The target is a LUD domain-containing protein from Alteromonadales, and the binder is a 122-residue nanobody.

Target sequence: MSSRDQILQALGQITLPDQPLPVIDVEPNTEDLPGQYEASLAKVGGTLVRVTSLDEIQTYLNDRMEEGGQVMSLVEGLTGNRELNEQAHDLRDVDHTLVSAEFAVAENGAVFIKDTVTGHRVAPYITEHLAAVVKADAIYPTMHQAAPAIDLAPGSHGAFIAGPSKTADIEQALVIGAHGASSMTVFLLS

Starting nanobody: QVQLQESGGGLVQAGGSLRLSCAVSGSDFRIESLDWYRQAPGKQRELVASLSSDGDTKYADSVKGRFTITRDNAKNTVYLQMNSLKPEDTAVYYCHAGIRDKYSRNMRIVYWGQGTQVTVSS

Co-folded model of the target and the binder:
Amino acid sequence: MSSRDQILQALGQITLPDQPLPVIDVEPNTEDLPGQYEASLAKVGGTLVRVTSLDEIQTYLNDRMEEGGQVMSLVEGLTGNRELNEQAHDLRDVDHTLVSAEFAVAENGAVFIKDTVTGHRVAPYITEHLAAVVKADAIYPTMHQAAPAIDLAPGSHGAFIAGPSKTADIEQALVIGAHGASSMTVFLLS
Amino acid sequence: QVQLQESGGGLVQAGGSLRLSCAVSGSDFRIESLDWYRQAPGKQRELVASLSSDGDTKYADSVKGRFTITRDNAKNTVYLQMNSLKPEDTAVYYCHAGIRDKYSRNMRIVYWGQGTQVTVSS
């Protein structure tokens, strides 16, 4: 018979849980946020590179292009050898994508990337190698502290990305077409 | 491709009710959180109601007892039932969803809806 599964579900409304803890009154540790972020990023398999200028990042991009890579830069002032096609584009050929991140989160190694920065809602998610630029003063200690800083236009989206996809996730992505970068570099610009 | 569709706004007299809907469509995703925000003219966006991943709800003080957030898992839809509406509730209401791709555990996607206008006349 039909389920109204369930009148109980309709009244109690349950989403599938993850495991957030309601620890709103805990004071975050703000000592050396870049160091905290670097440690968290390393735990999830990402790499932090500290830079003081865009030129240092351009050198990274140039090296990837010299190695024969297809490099797409979505950061103003930084140049790759691939462009984003607004009508249709096939990003499966792009080896490296560079994007701006709005901020980073020290506790988990995440960066937040808006879709309006990429101009394409899947671009940073299907590239094999993802690089992100974030300002060194834009690091929040926790996701709770970062939540108010999420600034999305109506009808848009953004993503928290914490390091590269793990090997098991990549194998499932290849079988079923799901996505995630196999490497992730975060440039912390001071 | 995930999309949010808000509906249910409109003009209503004070004391009336509206039910807002936020339908999440697409393939291969899991909804981790859904919130409703509102923004009145000249004001900042404010949280109205939150449904956490473990099923807990939170409400702004100004709407407690009048608004109820619920989810229909079969339809991937979250509702905001708004009763005893006041002119102060007039705003654009936005759905805000946190979504995890079913297969990419390193990534959480946050969506912001287009908004639906609620106008409460006195």
């Amino acid at each position: 018979m039909s389920s109204r599964d369930q009148i109980l579900q309709a009244l109690g409304q349950i989403t599938l849980p993850d495991q957030p803890l309601p620890v709103i009154d805990v004071e975050p540790n703000t000592e050396d946020l870049p160091g905290q972020y670097e440690a968290s990023l390393a735990k999830v398999g990402g790499t932090l590179v500290r830079v003081t200028s865009l030129d240092e990042i351009q050198t990274y991009l140039n090296d990837r292009m010299e190695e024969g890579g297809q490099v797409m830069s979505l950061v103003e002032g930084l140049t790759g050898n691939r462009e984003l096609n607004e009508q249709a584009h096939d990003l499966r050929d792009v080896d490296h994508t560079l994007v701006s991140a709005e901020f980073a989160v020290a506790e988990n190694g995440a960066v937040f990337i808006k879709d309006t920065v990429t101009g394409h809602r899947v671009a940073p998610y299907i590239t094999e190698h993802l690089a992100a630029v974030v300002k060194a003063d834009a690091i929040y200690p926790t996701m709770h502290q970062a939540a108010p800083a999420i600034d999305l236009a109506p009808g848009s989206h953004g993503a928290f990305i914490a390091g590269p996809s793990k090997t098991a996730d990549i194998e499932q992505a290849l079988v079923i077409g799901a996505h995630g970068a196999s490497s992730m570099t975060v440039f912390l610009l001071s | 491709q995930v999309q949010l569709q808000e509906s249910g706004g409109g003009l209503v007299q004070a004391g009336g009710s509206l039910r807002l809907s936020c339908a999440v469509s697409g393939s291969d995703f899991r909804i981790e959180s859904l919130d409703w925000y509102r923004q009145a003219p000249g004001k900042q966006r404010e949280l109205v109601a939150s449904l956490s991943s473990d099923g807990d709800t939170k409400y702004a003080d100004s709407v407690k007892g009048r608004f109820t957030i619920t989810r229909d898992n079969a339809k991937n839809t979250v509702y905001l039932q708004m009763n005893s509406l006041k002119p102060e509730d007039t705003a654009v209401y936005y759905c805000h969803a946190g979504i995890r791709d079913k297969y990419s555990r390193n990534m959480r996607i946050v969506y912001w809806g287009q908004g639906t206008q609620v106008t409460v006349s006195s």

The site centers on the target strand from G155 to I161 and its neighboring loops. Numbering is sequential along each chain and follows no antibody scheme. All structures and binding outcomes here are computed predictions, and none comes from an experiment.

## R108M

Q: Following R108M in CDR3, how does binding compare with the starting design?

A: It is predicted to be better. Methionine keeps arginine's backbone hydrogen bond with target F160 and adds packing against target I14, while the pose shifts and binder Q1 loses contact with target R121. A flexible, uncharged side chain may suit these nonpolar neighbors better. This variant becomes the parent sequence, the one that further edits build on and are compared with.

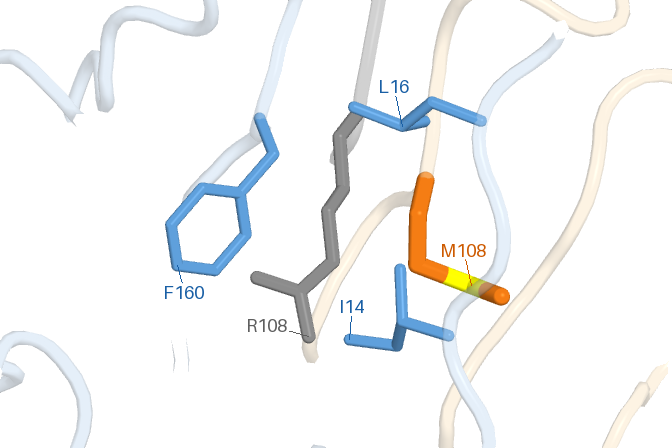
R108M near target I14, L16 and F160, with the old side chain gray, the new one orange and target residues blue. Each close-up shows one of several predicted models, with close polar atoms joined by dashes; the discussion ignores those that don't recur across predictions.

## S52E

Q: Does S52E in CDR2 strengthen the binder's hold?

A: No, predicted binding stays roughly where it was. Serine only grazes target Q13, and glutamate finds no lasting partner, so little seems to be at stake here. The parent sequence keeps S52.

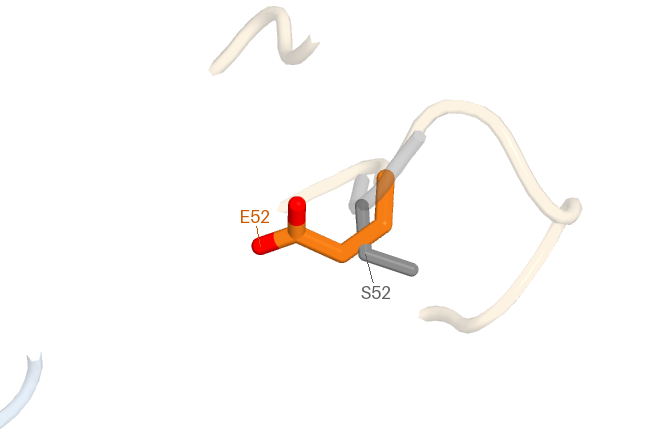
S52E, with the old binder laid onto the new pose and no target residue close enough to draw.

## Y111R

Q: Is the Y111R variant a stronger binder than the parent sequence?

A: No, it is predicted to be far weaker. This CDR3 tyrosine rests against target H157 in the central strand, whereas arginine yields no reliable model of the complex. Losing the ring's packing is a plausible cause, and Y111 stays.

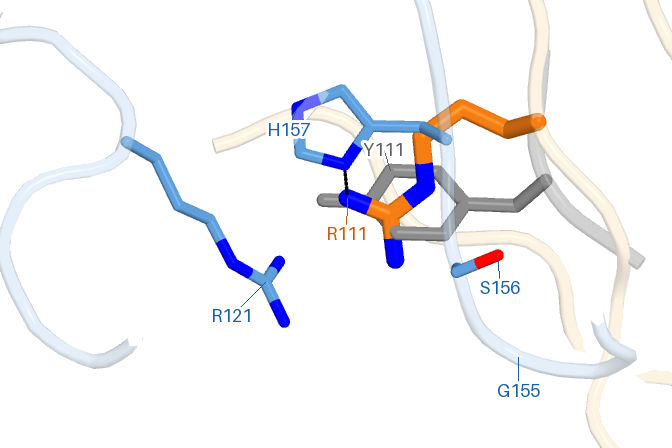
Y111R with target R121, G155, S156 and H157.

## Y111H

Q: Is Y111H good or bad news for binding?

A: Bad news: predicted binding suffers. Histidine still lies against target H157, and binder I109 gains contact with target A159 in the shifted pose. Simply touching H157 seems insufficient, and tyrosine's larger ring may cover it better. The edit is dropped.

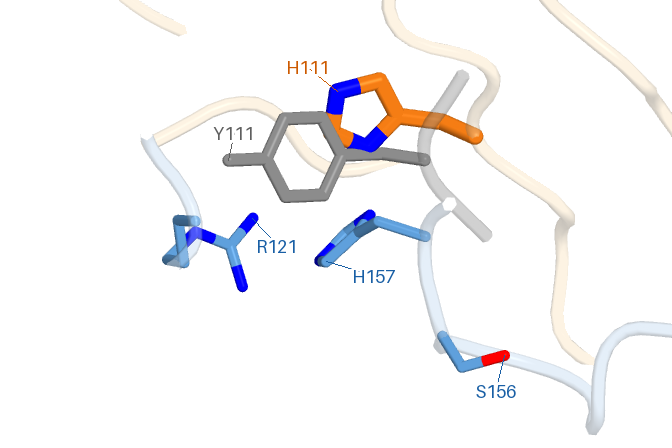
Y111H with target R121, S156 and H157.

## N106D

Q: What consequence does N106D in CDR3 have for binding?

A: Modelled binding becomes much weaker. The backbone bond with target A162 survives, but the residue trades a hydrogen bond to the target G163 backbone and packing on P164 for bonds to the target S165 and K166 backbones and packing on S165. Aspartate lacks asparagine's side-chain hydrogen-bond donor, and its charge may be costly to bury against this loop. N106 stays.

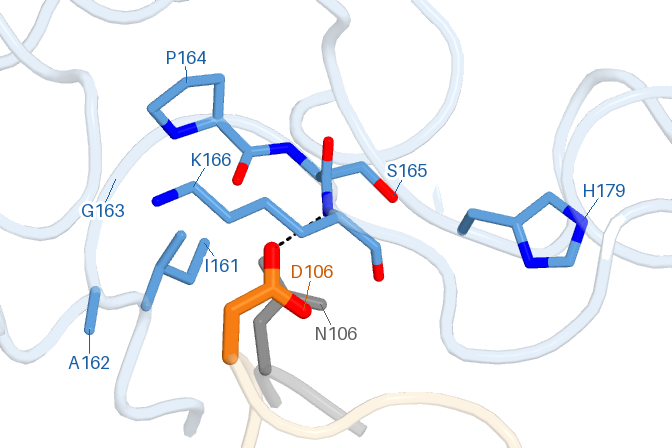
N106D with target I161 through K166 and H179.

## Y103F

Q: Is the effect of Y103F on affinity positive, negative or null?

A: About null, by prediction. Both rings at this CDR3 position sit against target I176, and phenylalanine also meets target Q172. The hydroxyl appears dispensable, but removing it brings no clear gain, so the parent sequence keeps tyrosine.

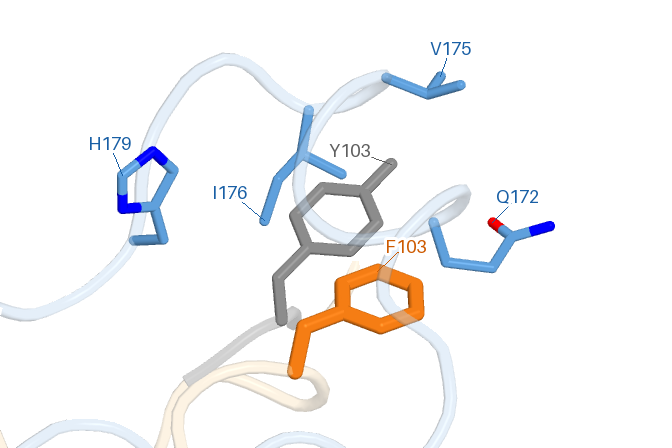
Y103F with target Q172, V175, I176 and H179.

## V110R

Q: Following V110R in CDR3, how does the binder compare with the parent sequence?

A: It is predicted to bind far worse. Valine nestles against target L152 and F160 while its backbone pairs with target G158. With arginine, no dependable binding arrangement emerges. A long, charged side chain probably cannot fit this hydrophobic patch, and V110 stays.

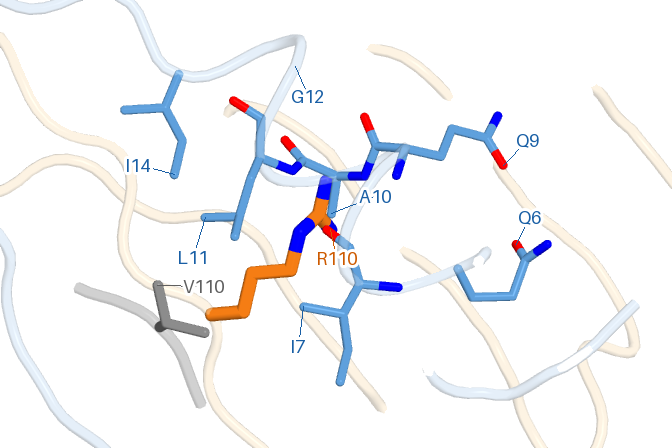
V110R laid onto the earlier design's pose, with target Q6, I7, Q9 through G12 and I14.

## G98Y

Q: Does G98Y in CDR3 tighten the hold on the target?

A: Yes, predicted binding strengthens greatly. Glycine has no stable target contact, while tyrosine brushes target I150, and in the shifted pose binder D101 gains a hydrogen bond to target H179. So light a touch hardly explains the gain, but replacing flexible glycine with a bulky ring may also steady the loop. G98Y joins R108M in the parent sequence.

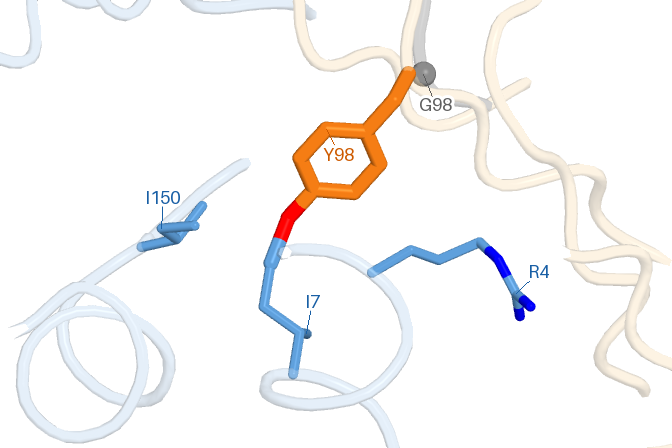
G98Y with target R4, I7 and I150.

## Y98N

Q: Is the Y98N variant a stronger binder than the parent sequence?

A: No, it is computed to be weaker. Asparagine loses the light contact with target I150, and binder N106 loses a hydrogen bond to the target P164 backbone. A small polar side chain may support the loop less well than the ring does. Y98 stays.

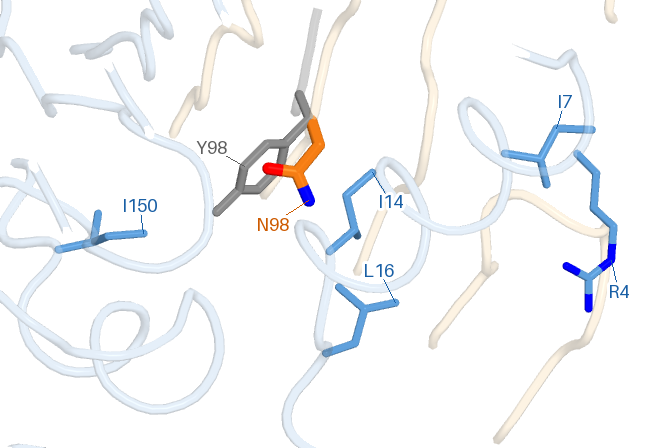
Y98N with target R4, I7, I14, L16 and I150.

## Y98E

Q: What kind of news is Y98E for binding?

A: Unwelcome news, as predicted binding falls. Glutamate skims target I7 instead of I150, and binder D28 loses its packing against target H179. Together with glycine and asparagine, this suggests that position 98 benefits from aromatic bulk. The edit is dropped.

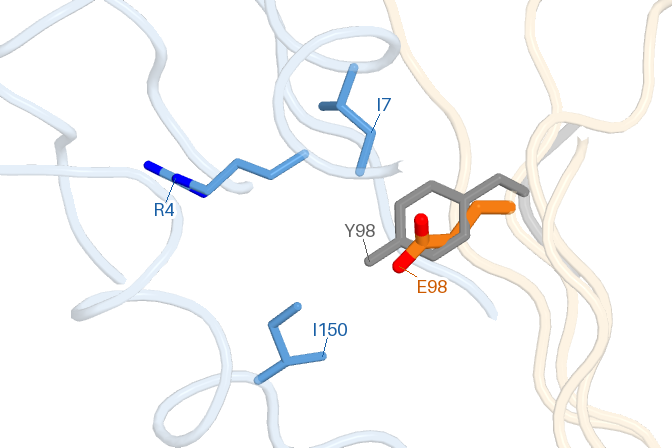
Y98E with target R4, I7 and I150.

## L34Y

Q: What does L34Y in CDR1 do to binding?

A: Predicted binding is essentially unchanged. Neither side chain holds a contact with the target. As the pose shifts, binder W112 gains packing on target I150 and D151, while binder D28 and D101 lose contacts with target H179 and binder N106 loses its bond to target P164. These changes may offset one another, and L34 stays.

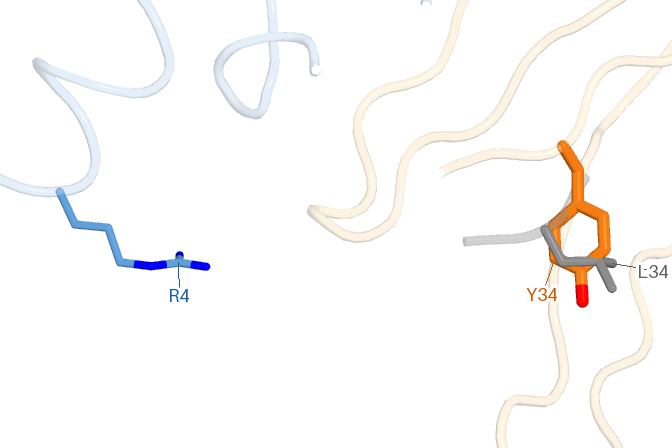
L34Y with target R4.

## D28T

Q: Is the effect of D28T in CDR1 on affinity positive, negative or null?

A: Negative, in the model. Aspartate lies against target H179, whereas threonine has no consistent partner, and binder D101 also loses its hydrogen bond to H179. L34Y sheds both contacts without a net penalty, so they do not fully explain the decline. D28 stays.

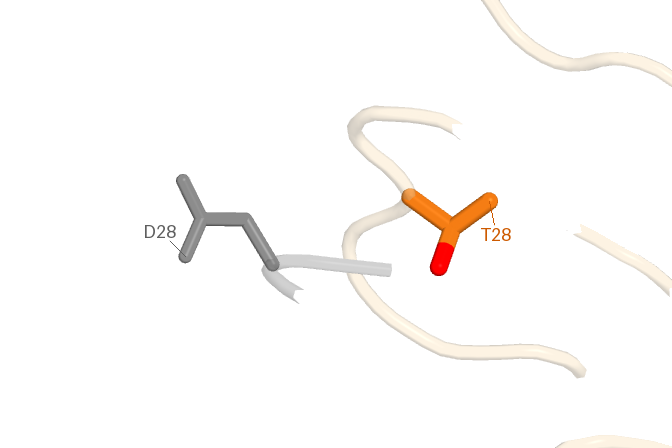
D28T, with the old binder laid onto the new pose and no target residue near enough to show.

## M108F

Q: Following M108F, how does the binder compare with the parent sequence?

A: It is expected to bind worse. Both residues keep the backbone bond with target F160, and phenylalanine reaches target I14, which methionine no longer contacts in the current parent sequence. Touching I14 is thus no guarantee of a gain, and a rigid ring may fit less easily than a flexible chain. M108 stays.

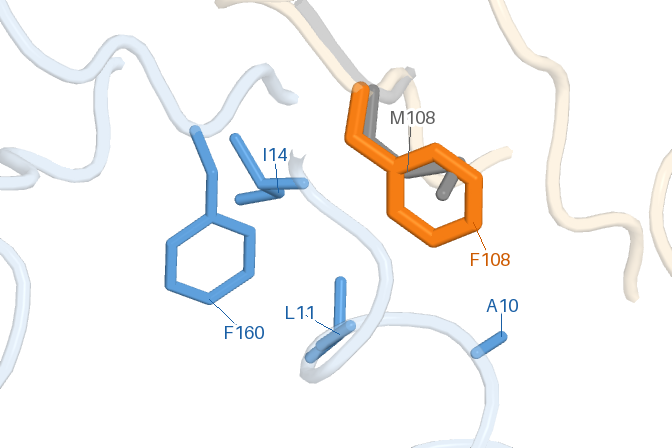
M108F with target A10, L11, I14 and F160.

## D101R

Q: Does D101R in CDR3 strengthen the binder's grip?

A: No, modelled binding stays about level. Aspartate hydrogen-bonds to and rests against target H179, while arginine instead contacts target A178 and bonds to its backbone. One interaction apparently substitutes for the other despite the charge reversal. The parent sequence keeps D101.

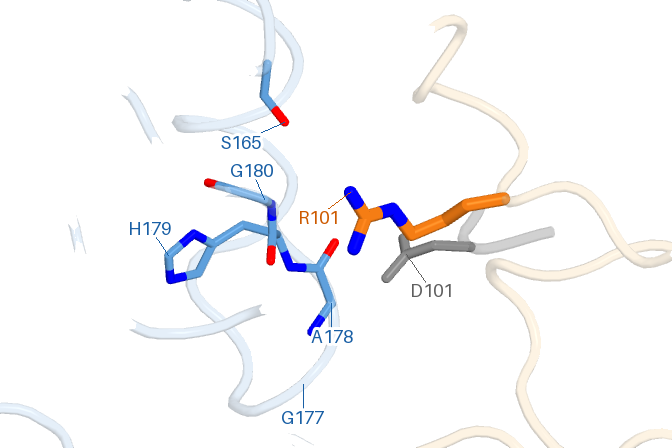
D101R with target S165 and G177 through G180.

## R105P

Q: Is the R105P variant a stronger binder than the parent sequence?

A: Yes, it is predicted to be stronger. Neither residue at this CDR3 position steadily touches the target. In the shifted pose, binder Y103 gains a backbone hydrogen bond to target T167 and leaves target Q172, while binder D28 leaves target H179. Proline restricts the backbone and may favor a loop shape that suits the site. The edit is carried forward.

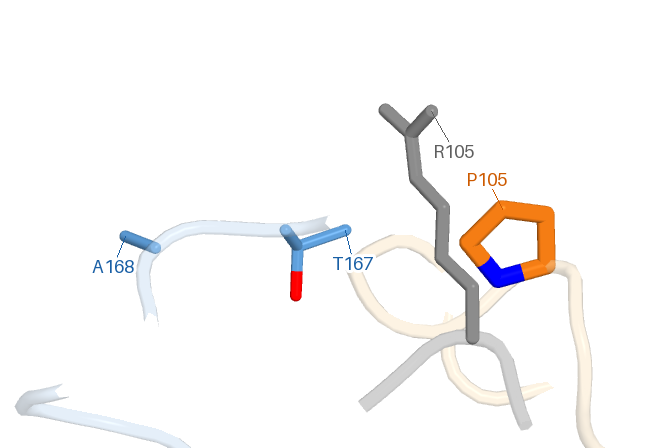
R105P with target T167 and A168.

## What the target wants

The best design is G98Y/R105P/R108M, predicted to bind far better than the start, with a confidently modelled interface.

Final sequence: QVQLQESGGGLVQAGGSLRLSCAVSGSDFRIESLDWYRQAPGKQRELVASLSSDGDTKYADSVKGRFTITRDNAKNTVYLQMNSLKPEDTAVYYCHAYIRDKYSPNMMIVYWGQGTQVTVSS

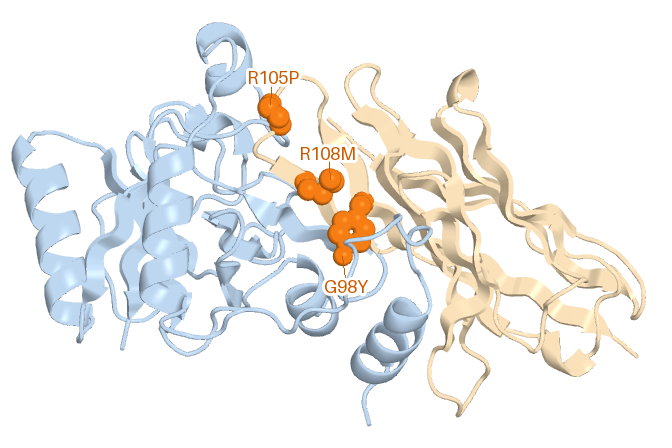
The whole final complex, with the target pale blue, the binder pale orange and the G98Y/R105P/R108M side chains as orange spheres.

The predictions favor a binder that pairs its backbone along the target strand: binder N106 with target A162, M108 with F160, V110 with G158, and framework W112 and G113 with G155. Nonpolar side chains flank this pairing, with binder M107 against target Y125 and I161, and binder Y94 and W112 against target P154, though no variant tests those three positions.

Among the binder residues tried, the models prefer a neutral amide at 106, flexible nonpolar methionine at 108, compact hydrophobic valine at 110 and tyrosine at 111. They also favor tyrosine at 98 and proline at 105, which make little or no direct contact and may act through loop shape. Positions 34, 52, 101 and 103 tolerate the edits tried.

The predictions argue most strongly against charge in the form of aspartate at 106 or arginine at 110 or 111. They also disfavor histidine at 111, phenylalanine at 108, asparagine or glutamate at 98, and threonine at 28.